The target is a response regulator transcription factor from Legionella, with this sequence: MKKIKLYIVDDNEAICDALFLLLNSVYKDQLELKIFNHPAHFLQQYSPEWDGCLIVDMNIPSMSGLELVQEIKSNPCKLKIFMMSGSAKESIINTQLNYGIDEFIEKPFKTDLFLEKITNLI

Our starting binder is an antibody Fv, its heavy (H:) and light (L:) chains each numbered sequentially: VH: EVQLVQSGAEVKKPGSSVKVSCKASGGSLSIAILSWVRQAPGQGLEWMGVIDVIFDFTNYAQKFQGRVTITADESTSTAYMELSSLRSEDTAVYYCARKGYDDLSVSALAYWGQGTLVTVSS VL: NFMLTQPHSVSESPGKTVTISCTRSSGSSDPLVVQWYQQRPGSAPTTVIYDNSNRASGVPDRFSGSIDSSSNSASLTISGLKTEDEADYYCQSHDISTQSWVFGGGTKLTVL

Computed backbone of the complex, before any changes:
């Protein structure tokens, strides 16, 4: 059975907890989910062989989501990139700079739209 | 420090409903993920359900499906548990409990309310 | 849901060491992750151990937790027992397949 591989990078533990419950409830035993509260922890484990979808928050104090994506995209990358953005300004900047982002969503967002966008990437 | 303060004890007749409240106070923490757990006299802890306030999602233990409703009001940092069609075996102390926003496990219940005794008697 | 099985009661003398077991029923392929709660009479539970082996804030280092994946079990070990350790202890784990919290039946610790 093919696993759905999702990786979350967001320093907001409440959001991570909520995503854990939501995503496991939707995808159940098909889901392989890894959650990282710091970009450094993600980078310590990341391998270019990883496939699936990286859901990353734009606003992370230690290293922005954009900086994280730039780091992993410095080599061939199999991950689909789903960026969560805190403002319309951040969404526009990301689009204009074309950092290899496959999908984005502006906070606050509706749960149905979020799940639809994930489904389209996996 | 974060406290969960629950509504007072209630005495109910069989067939009626009870609604117990749980208010977060003493900090800036909001309710994001909150569980309800009950304990009948002399018995162990029994999980009833969880609410994900961020994604407006609830999940109930199968035993309580159809009788329990968990809701929350983010503006007042208050969660509610309503149990309908009460029977004598529903006599218990009802606790609200939630995960902390620190480095605790997603599934660990770090903060507990003081408990609300609900007595169901004819 | 899987079940978590604990002994109904354990007892030991002050200064000694006690181990409380928690065994998960078969059929789950999820990694075993166990929390331990202490509950004194008339009080709400409090967290003692989370994520198998981490002590909650303020918990003495004589409390320790461990798991044995091969036997699908967890253990709470209390060394240097004190009379204040007399309480009910619950293990708890998360069932990913149903997104539910599962508690063990509880163990009454008596310190004689």
């Amino acid at each position: 059975m093919k696993k759905i591989k999702l990786y979350i990078v967001d320093d907001n533990e409440a959001i991570c907890d909520a995503l854990f419950l939501l995503l496991n409830s939707v995808y159940k035993d098909q889901l392989e989910l890894k959650i990282f509260n710091h970009p450094a922890h993600f980078l310590q484990q990341y391998s270019p062989e990883w496939d699936g979808c990286l859901i990353v928050d734009m606003n992370i104090p230690s290293m922005s989501g954009l900086e994280l994506v730039q780091e992993i995209k410095s080599n061939p990358c199999k991950l689909k990139i789903f960026m969560m953005s805190g403002s319309a300004k951040e969404s526009i900047i990301n689009t204009q700079l074309n950092y290899g982002i496959d999908e984005f969503i502006e906070k606050p967002f509706k749960t149905d739209l979020f799940l639809e966008k994930i489904t389209n990437l996996i | 420090e974060v406290q969960l303060v629950q509504s007072g004890a209630e005495v109910k007749k069989p067939g009626s409903s009870v609604k117990v409240s749980c208010k977060a106070s003493g900090g800036s923490l909001s309710i994001a993920i909150l569980s309800w757990v009950r304990q009948a006299p002399g018995q162990g802890l029994e999980w009833m359900g969880v609410i994900d306030v961020i994604f407006d999602f609830t999940n109930y233990a199968q035993k309580f499906q159809g009788r329990v409703t968990i809701t929350a009001d983010e503006s007042t940092s208050t969660a509610y548990m309503e149990l309908s069609s009460l029977r004598s075996e529903d006599t218990a102390v009802y606790y609200c409990a939630r995960k902390g926003y620190d480095d605790l496990s997603v599934s660990a219940l770090a903060y507990w309310g003081q408990g609300t005794l609900v007595t169901v008697s004819s | 849901n899987f079940m978590l099985t604990q002994p109904h009661s354990v007892s030991e003398s002050p200064g000694k060491t006690v181990t409380i077991s928690c065994t998960r029923s078969s059929g789950s392929s999820d990694p075993l992750v166990v929390q331990w709660y202490q509950q004194r009479p008339g009080s709400a539970p409090t967290t003692v151990i989370y994520d198998n082996s981490n002590r909650a804030s303020g918990v003495p280092d004589r409390f320790s937790g461990s798991i044995d994946s091969s036997s699908n079990s967890a253990s709470l070990t209390i060394s240097g027992l004190k009379t204040e350790d007399e309480a009910d202890y619950y293990c708890q784990s998360h069932d990913i397949s149903t997104q539910s919290w599962v508690f063990g039946g509880g163990t009454k610790l008596t310190v004689l």

Every structure and binding effect we discuss is inferred by computation rather than observed.

We begin with H:F55Y + H:K99R + H:Y101I, and the sequence containing them is predicted to bind the target far more loosely than the start. In the starting design, H:Phe55 sits against the target's Ala18, Leu19, Leu22, Phe109 and Thr111, with a backbone hydrogen bond to Thr111. H:Lys99 forms salt bridges with target Glu13 and Asp17, and H:Tyr101 rests on target Ala14. The variant cannot be placed reliably. A hydroxyl in a greasy patch or a bulkier cation could be responsible, but we cannot separate them. The start remains our incumbent, the best design so far.

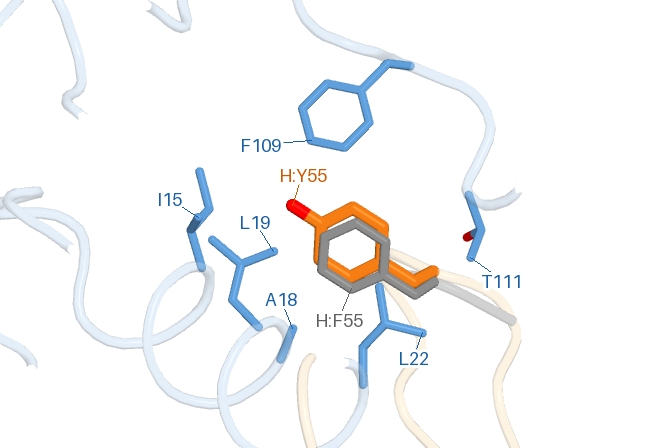
H:F55Y near target Ala18, Leu19, Leu22 and Phe109, with the old side chain gray, the new one orange and target residues blue. In every panel, a dashed line is a polar contact in that particular model; only those that persist from model to model count as bonds in the text.

In the H:I54V + H:K99R variant, predicted recognition of the target is far poorer than in the incumbent. H:Ile54, in CDR-H2, covers target Ala14, Ile15 and Ala18, and valine offers less surface for that job. Arginine keeps lysine's charge but changes its reach and shape. No dependable binding geometry emerges, so either substitution could be at fault.

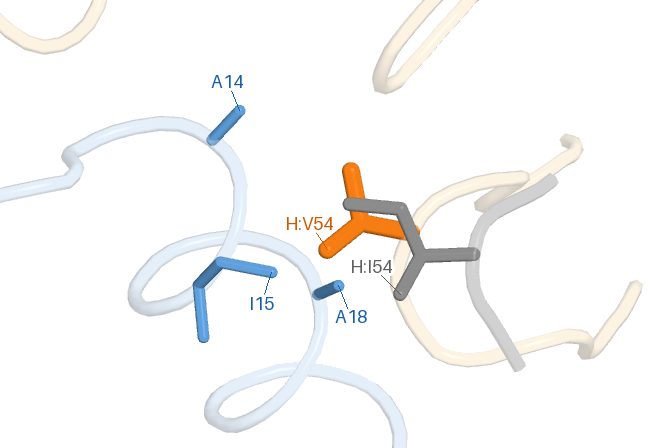
H:I54V laid onto the incumbent's pose, beside target Ala14, Ile15 and Ala18.

With H:D102G alone, the binder is expected to bind less readily. H:Asp102, in CDR-H3, only brushes target Glu13, and the variant's placement is uncertain, so contacts do not explain the loss. Glycine may change the loop's flexibility in a way that does not suit this particular sequence.

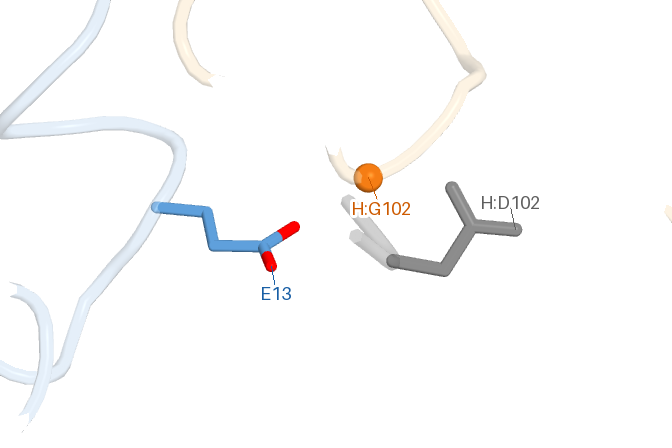
H:D102G beside target Glu13.

H:I33S + H:D102N + H:D103Y yields a binder predicted to grip far less firmly than the incumbent. H:Ile33, in CDR-H1, lies across target Asp17, Ala18 and Leu21, whereas the binder's two aspartates merely graze target Glu13. Trading isoleucine for a small polar serine plausibly removes useful packing, though we have no trustworthy complex to check.

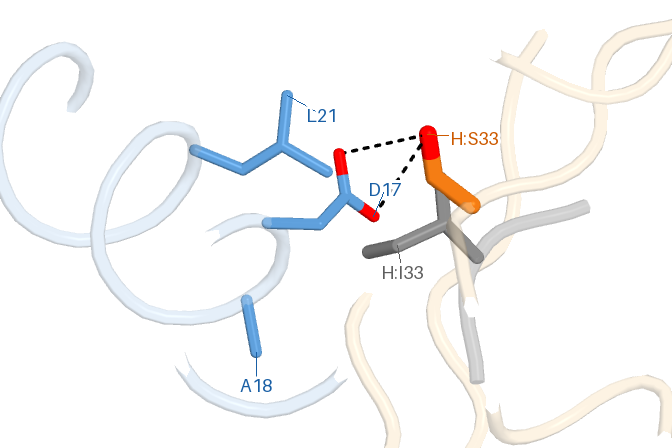
H:I33S with target Asp17, Ala18 and Leu21.

The modelled grip of the H:F55L + H:Y101R + L:H94F variant loosens sharply. A smaller side chain replaces the ring facing target Leu19 and Phe109, a charged one replaces the tyrosine on target Ala14, and CDR-L3 loses a histidine that skims target Phe20 and Leu21. The design finds no clear orientation on the target, and no single substitution can take the blame.

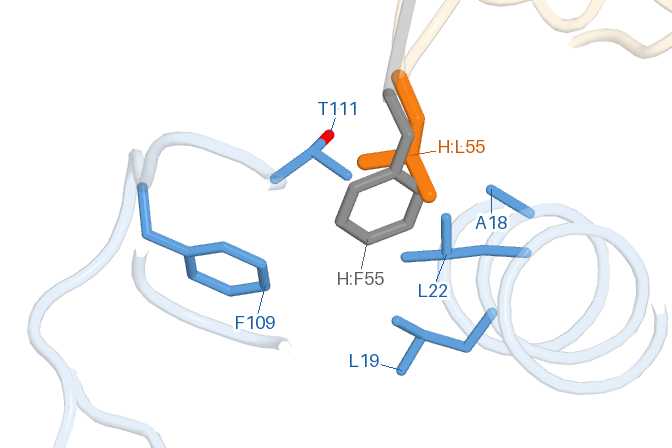
H:F55L among target Ala18, Leu19, Leu22, Phe109 and Thr111.

The sequence containing H:F55Y + H:G100Y + H:D103L is computed to bind much more loosely. H:Gly100 and H:Asp103 make only glancing contact with target Asp17 and Glu13, respectively. Again the variant has no reliable placement. Tyrosine may crowd CDR-H3 where glycine fitted, or the hydroxyl at H:55 may sit poorly among nonpolar neighbors.

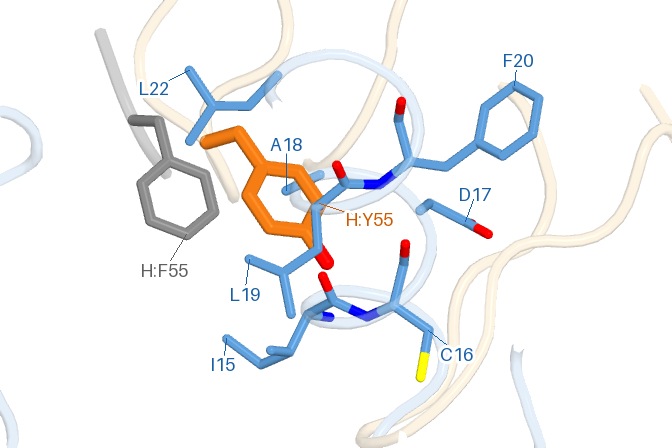
H:F55Y overlaid on the incumbent's pose, near target Ile15, Ala18, Leu19 and Leu22.

In the H:D52A + H:F55L variant, predicted recognition is greatly improved over the incumbent. H:Ala52 rests on target Ala18 just as the aspartate did, but without holding a carboxylate against a methyl group, which probably spares the cost of stripping water from a charge. H:Leu55 keeps target Ala18, Leu19 and Phe109, while giving up Leu22 and Thr111, hydrogen bond included. Elsewhere, H:Val106 gains target Asp17, and H:Ile33 and H:Ile54 let go of Ala18.

We saw this leucine in a much poorer design, which makes alanine the tempting explanation, but neither substitution is tested alone. We carry both forward in the new incumbent.

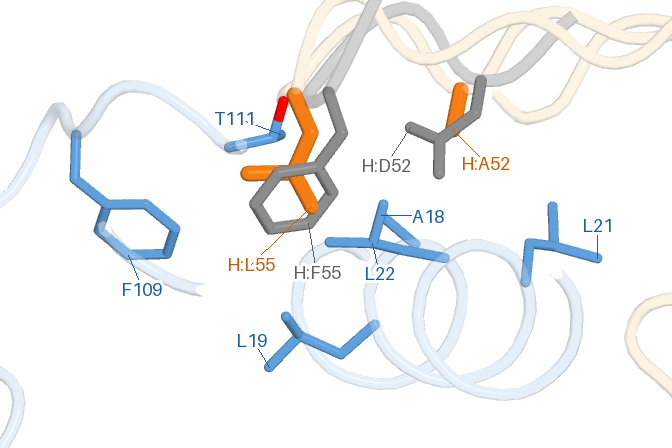
H:D52A + H:F55L with target Ala18, Leu19, Leu21, Leu22, Phe109 and Thr111.

Given H:D103E + H:V106Q, the binder is predicted to bind far less readily. H:Asp103 sits close to the like charge of target Glu13, and glutamate keeps that charge while making only faint contact. H:Val106 nestles against target Asp17, Phe20 and Leu21, whereas glutamine holds on to nothing consistently. Losing that largely hydrophobic packing is the likelier cost. H:Ile54 also slips off target Ala14, and new contacts from H:Leu55 to target Leu22 and from H:Tyr101 to Ala14 do not compensate.

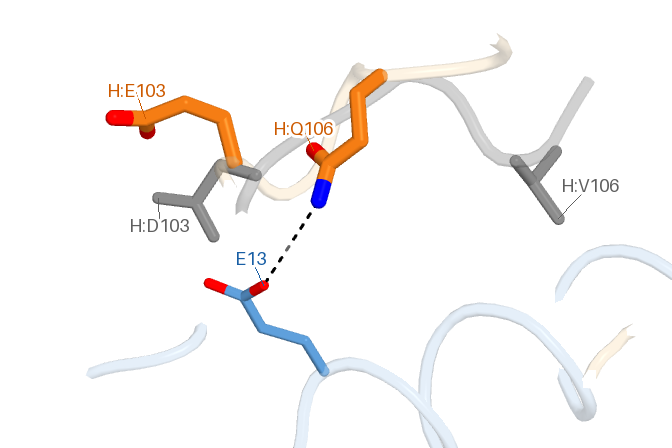
H:D103E + H:V106Q near target Glu13, with the incumbent laid onto the variant's pose.

The computed grip of the H:N59P variant loosens. H:Asn59, in CDR-H2, lightly touches target Ser25, and proline makes no lasting contact. So little is lost directly that the cause may lie in the backbone, which proline constrains and deprives of an amide hydrogen.

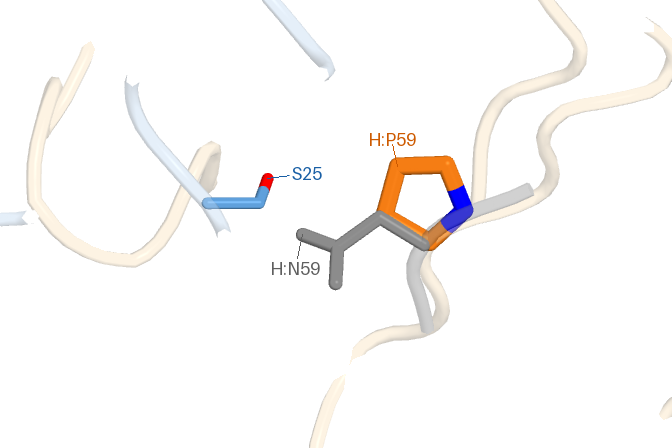
H:N59P beside target Ser25.

The sequence containing H:A52K + H:F57M + L:Q99L is expected to bind far more loosely. In the incumbent, H:Ala52 meets target Ala18, H:Phe57 covers target Leu21, Leu22 and Ser25, and L:Gln99 lies against target Asn24 and Ser25. The variant gives no convincing complex. A long, charged lysine at H:52 would be a poor match for Ala18, although losing the aromatic ring or the amide could also matter.

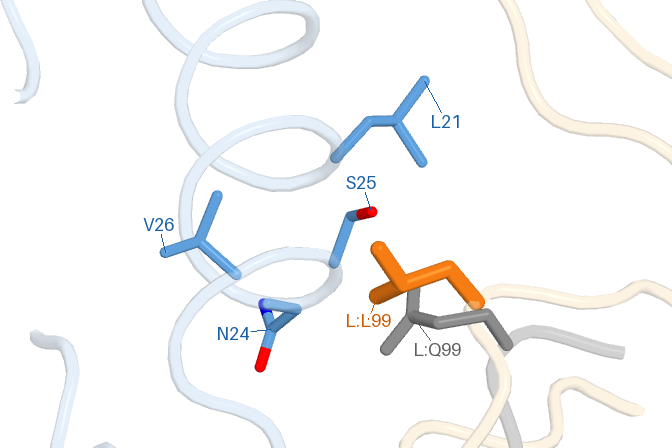
L:Q99L superimposed on the incumbent's pose, with target Leu21, Asn24, Ser25 and Val26.

In the H:I31D variant, modelled recognition is improved over the incumbent. H:Ile31, in CDR-H1, leans on target Ala14, which aspartate hardly reaches. This substitution stands alone and earns the credit, yet the contacts do not tell us why. Perhaps the position is exposed enough to prefer a polar residue. This design becomes the incumbent.

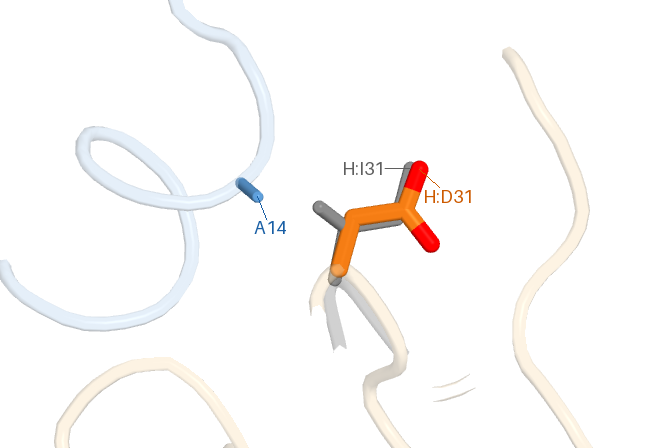
H:I31D beside target Ala14.

With H:D102N + L:Q99A, the binder is predicted to bind about as before. H:Asp102 has no persistent contact here, and asparagine just grazes target Glu13. Alanine surrenders most of the glutamine's packing against target Leu21, Asn24 and Ser25, while L:Ser97 picks up target Lys28. Either the glutamine contributes little or the changes offset each other. We keep the incumbent.

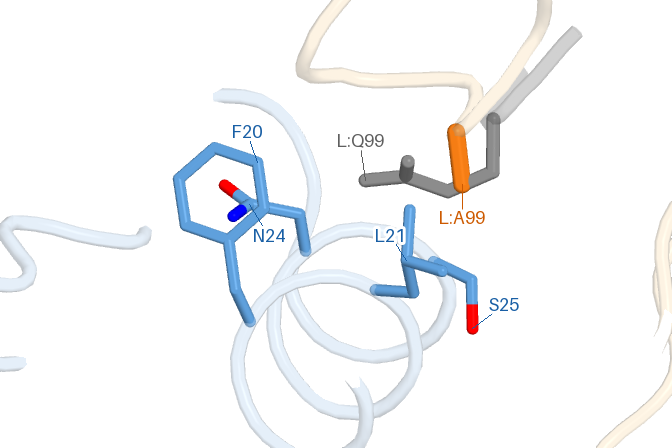
L:Q99A with target Phe20, Leu21, Asn24 and Ser25.

H:I54V + H:K99Y yields a binder computed to grip far less firmly. The incumbent's H:Ile54 touches target Ala14 and Ile15, and H:Lys99 pairs with target Asp17. Neutral tyrosine cannot form that salt bridge, and the variant's position is unresolved. Every design replacing this lysine fares badly, suggesting that both its charge and its shape matter, though other substitutions always accompany the change.

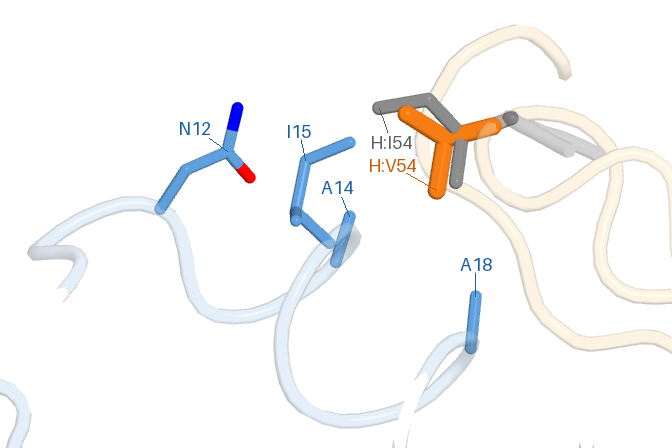
H:I54V laid onto the incumbent's pose, near target Asn12, Ala14, Ile15 and Ala18.

The predicted grip of the H:F57P + H:V106I variant loosens. Proline retains target Leu21 and Leu22 and exchanges Ser25 for Ala18. Isoleucine retains target Asp17 and Phe20 but loses Leu21. Notice that H:Ile33 and L:Trp101 lose Leu21 too. H:Val50 now reaches it, while H:Leu55 gains target Ile15 and L:Gln99 gains Phe20, but the rearrangement seems to leave Leu21 less well enclosed.

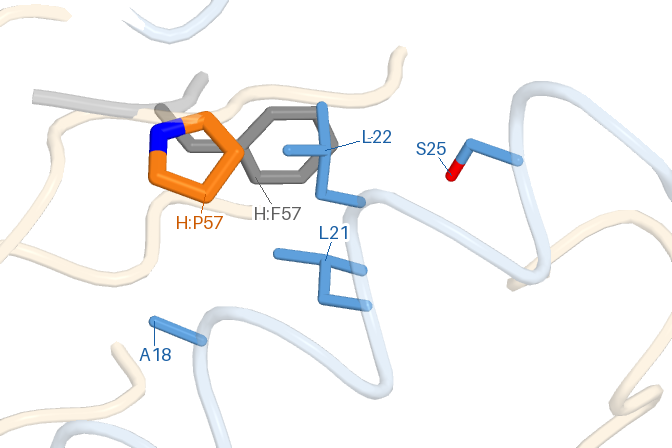
H:F57P with target Ala18, Leu21, Leu22 and Ser25.

The sequence containing H:D102E + L:I96L + L:W101P is modelled as binding more loosely. Neither acid at H:102 engages the target steadily. In CDR-L3, leucine keeps the isoleucine's contact with target Phe20 but drops Asn24, and proline abandons the tryptophan's contact with target Leu21. Uncovering Leu21 is again a plausible cost, as is a distorted loop.

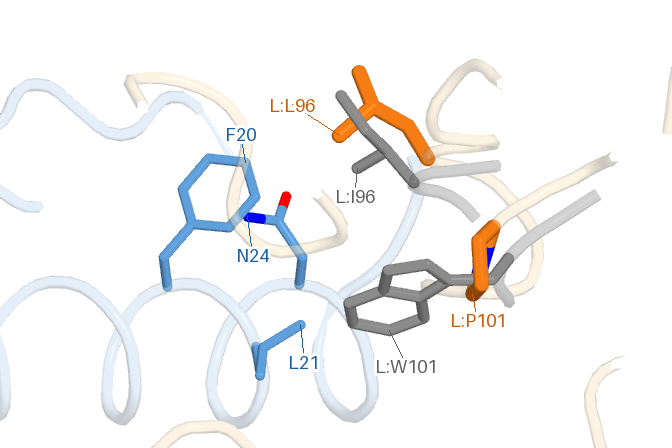
L:I96L + L:W101P with target Phe20, Leu21 and Asn24.

In the H:Y101K + H:D102G + L:W101F variant, predicted recognition is improved over the incumbent. H:Gly102 makes a backbone hydrogen bond to target Glu13, where aspartate had no stable contact. H:Lys101, like the tyrosine, only brushes Glu13, but this stretch of loop is now more positive, which may suit the acidic surface. L:Phe101 preserves the contact with target Leu21, and L:His94 settles against target Phe20. Recall that H:D102G alone hurt the starting design, so its effect appears to depend on context. We carry all three forward without crediting any one.

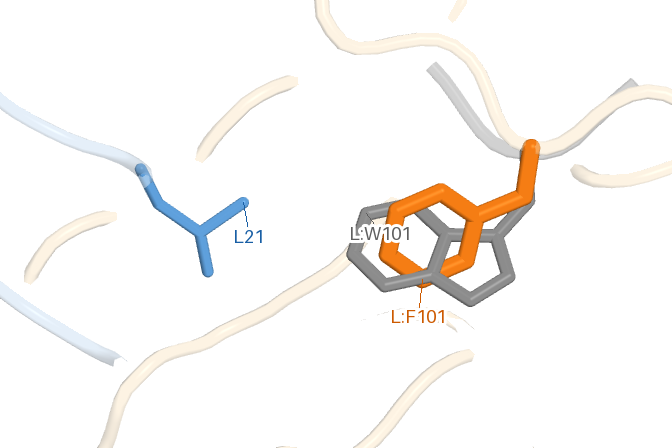
L:W101F beside target Leu21.

The best design overall therefore carries H:I31D + H:D52A + H:F55L + H:Y101K + H:D102G + L:W101F and is predicted to bind far more tightly than the start. Here is its sequence: VH: EVQLVQSGAEVKKPGSSVKVSCKASGGSLSDAILSWVRQAPGQGLEWMGVIAVILDFTNYAQKFQGRVTITADESTSTAYMELSSLRSEDTAVYYCARKGKGDLSVSALAYWGQGTLVTVSS VL: NFMLTQPHSVSESPGKTVTISCTRSSGSSDPLVVQWYQQRPGSAPTTVIYDNSNRASGVPDRFSGSIDSSSNSASLTISGLKTEDEADYYCQSHDISTQSFVFGGGTKLTVL

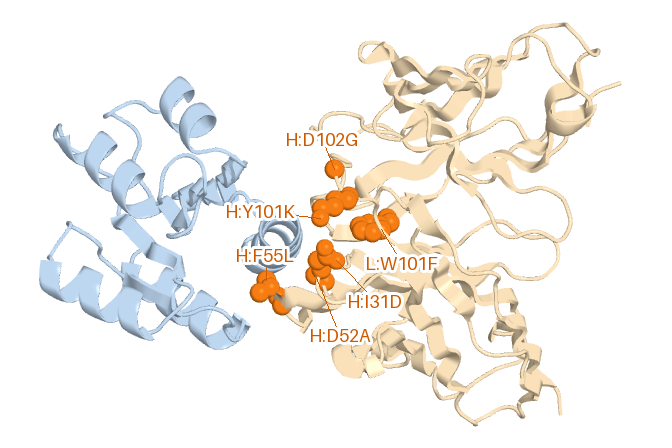
The whole final complex, with the target pale blue, the binder pale orange and side chains that differ from the start as orange spheres.

So what does this target want? The predictions favor nonpolar cover for its helical surface from Ala14 to Leu22. That means a small, uncharged H:Ala52 against target Ala18, H:Ile54 over Ala14 and Ile15, and H:Leu55 reaching Leu19 and Phe109. Target Leu21 is best surrounded by aliphatic H:Ile33 and H:Val106 and by aromatic rings at H:57 and L:101, while L:His94 and L:Ile96 help cover target Phe20.

At the target's acidic Glu13 and Asp17, the predictions favor salt bridges from H:Lys99 and, in the final combination, H:Lys101 beside the hydrogen-bonding backbone of H:Gly102. They prefer aspartate to isoleucine at H:31, and L:99 appears to tolerate alanine. They argue against charge at H:52, tyrosine at H:55, polar residues at H:33 or H:106, replacing H:Lys99, and proline at H:57, H:59 or L:101. Most of those warnings come from combined substitutions, so treat them as inferences about each position.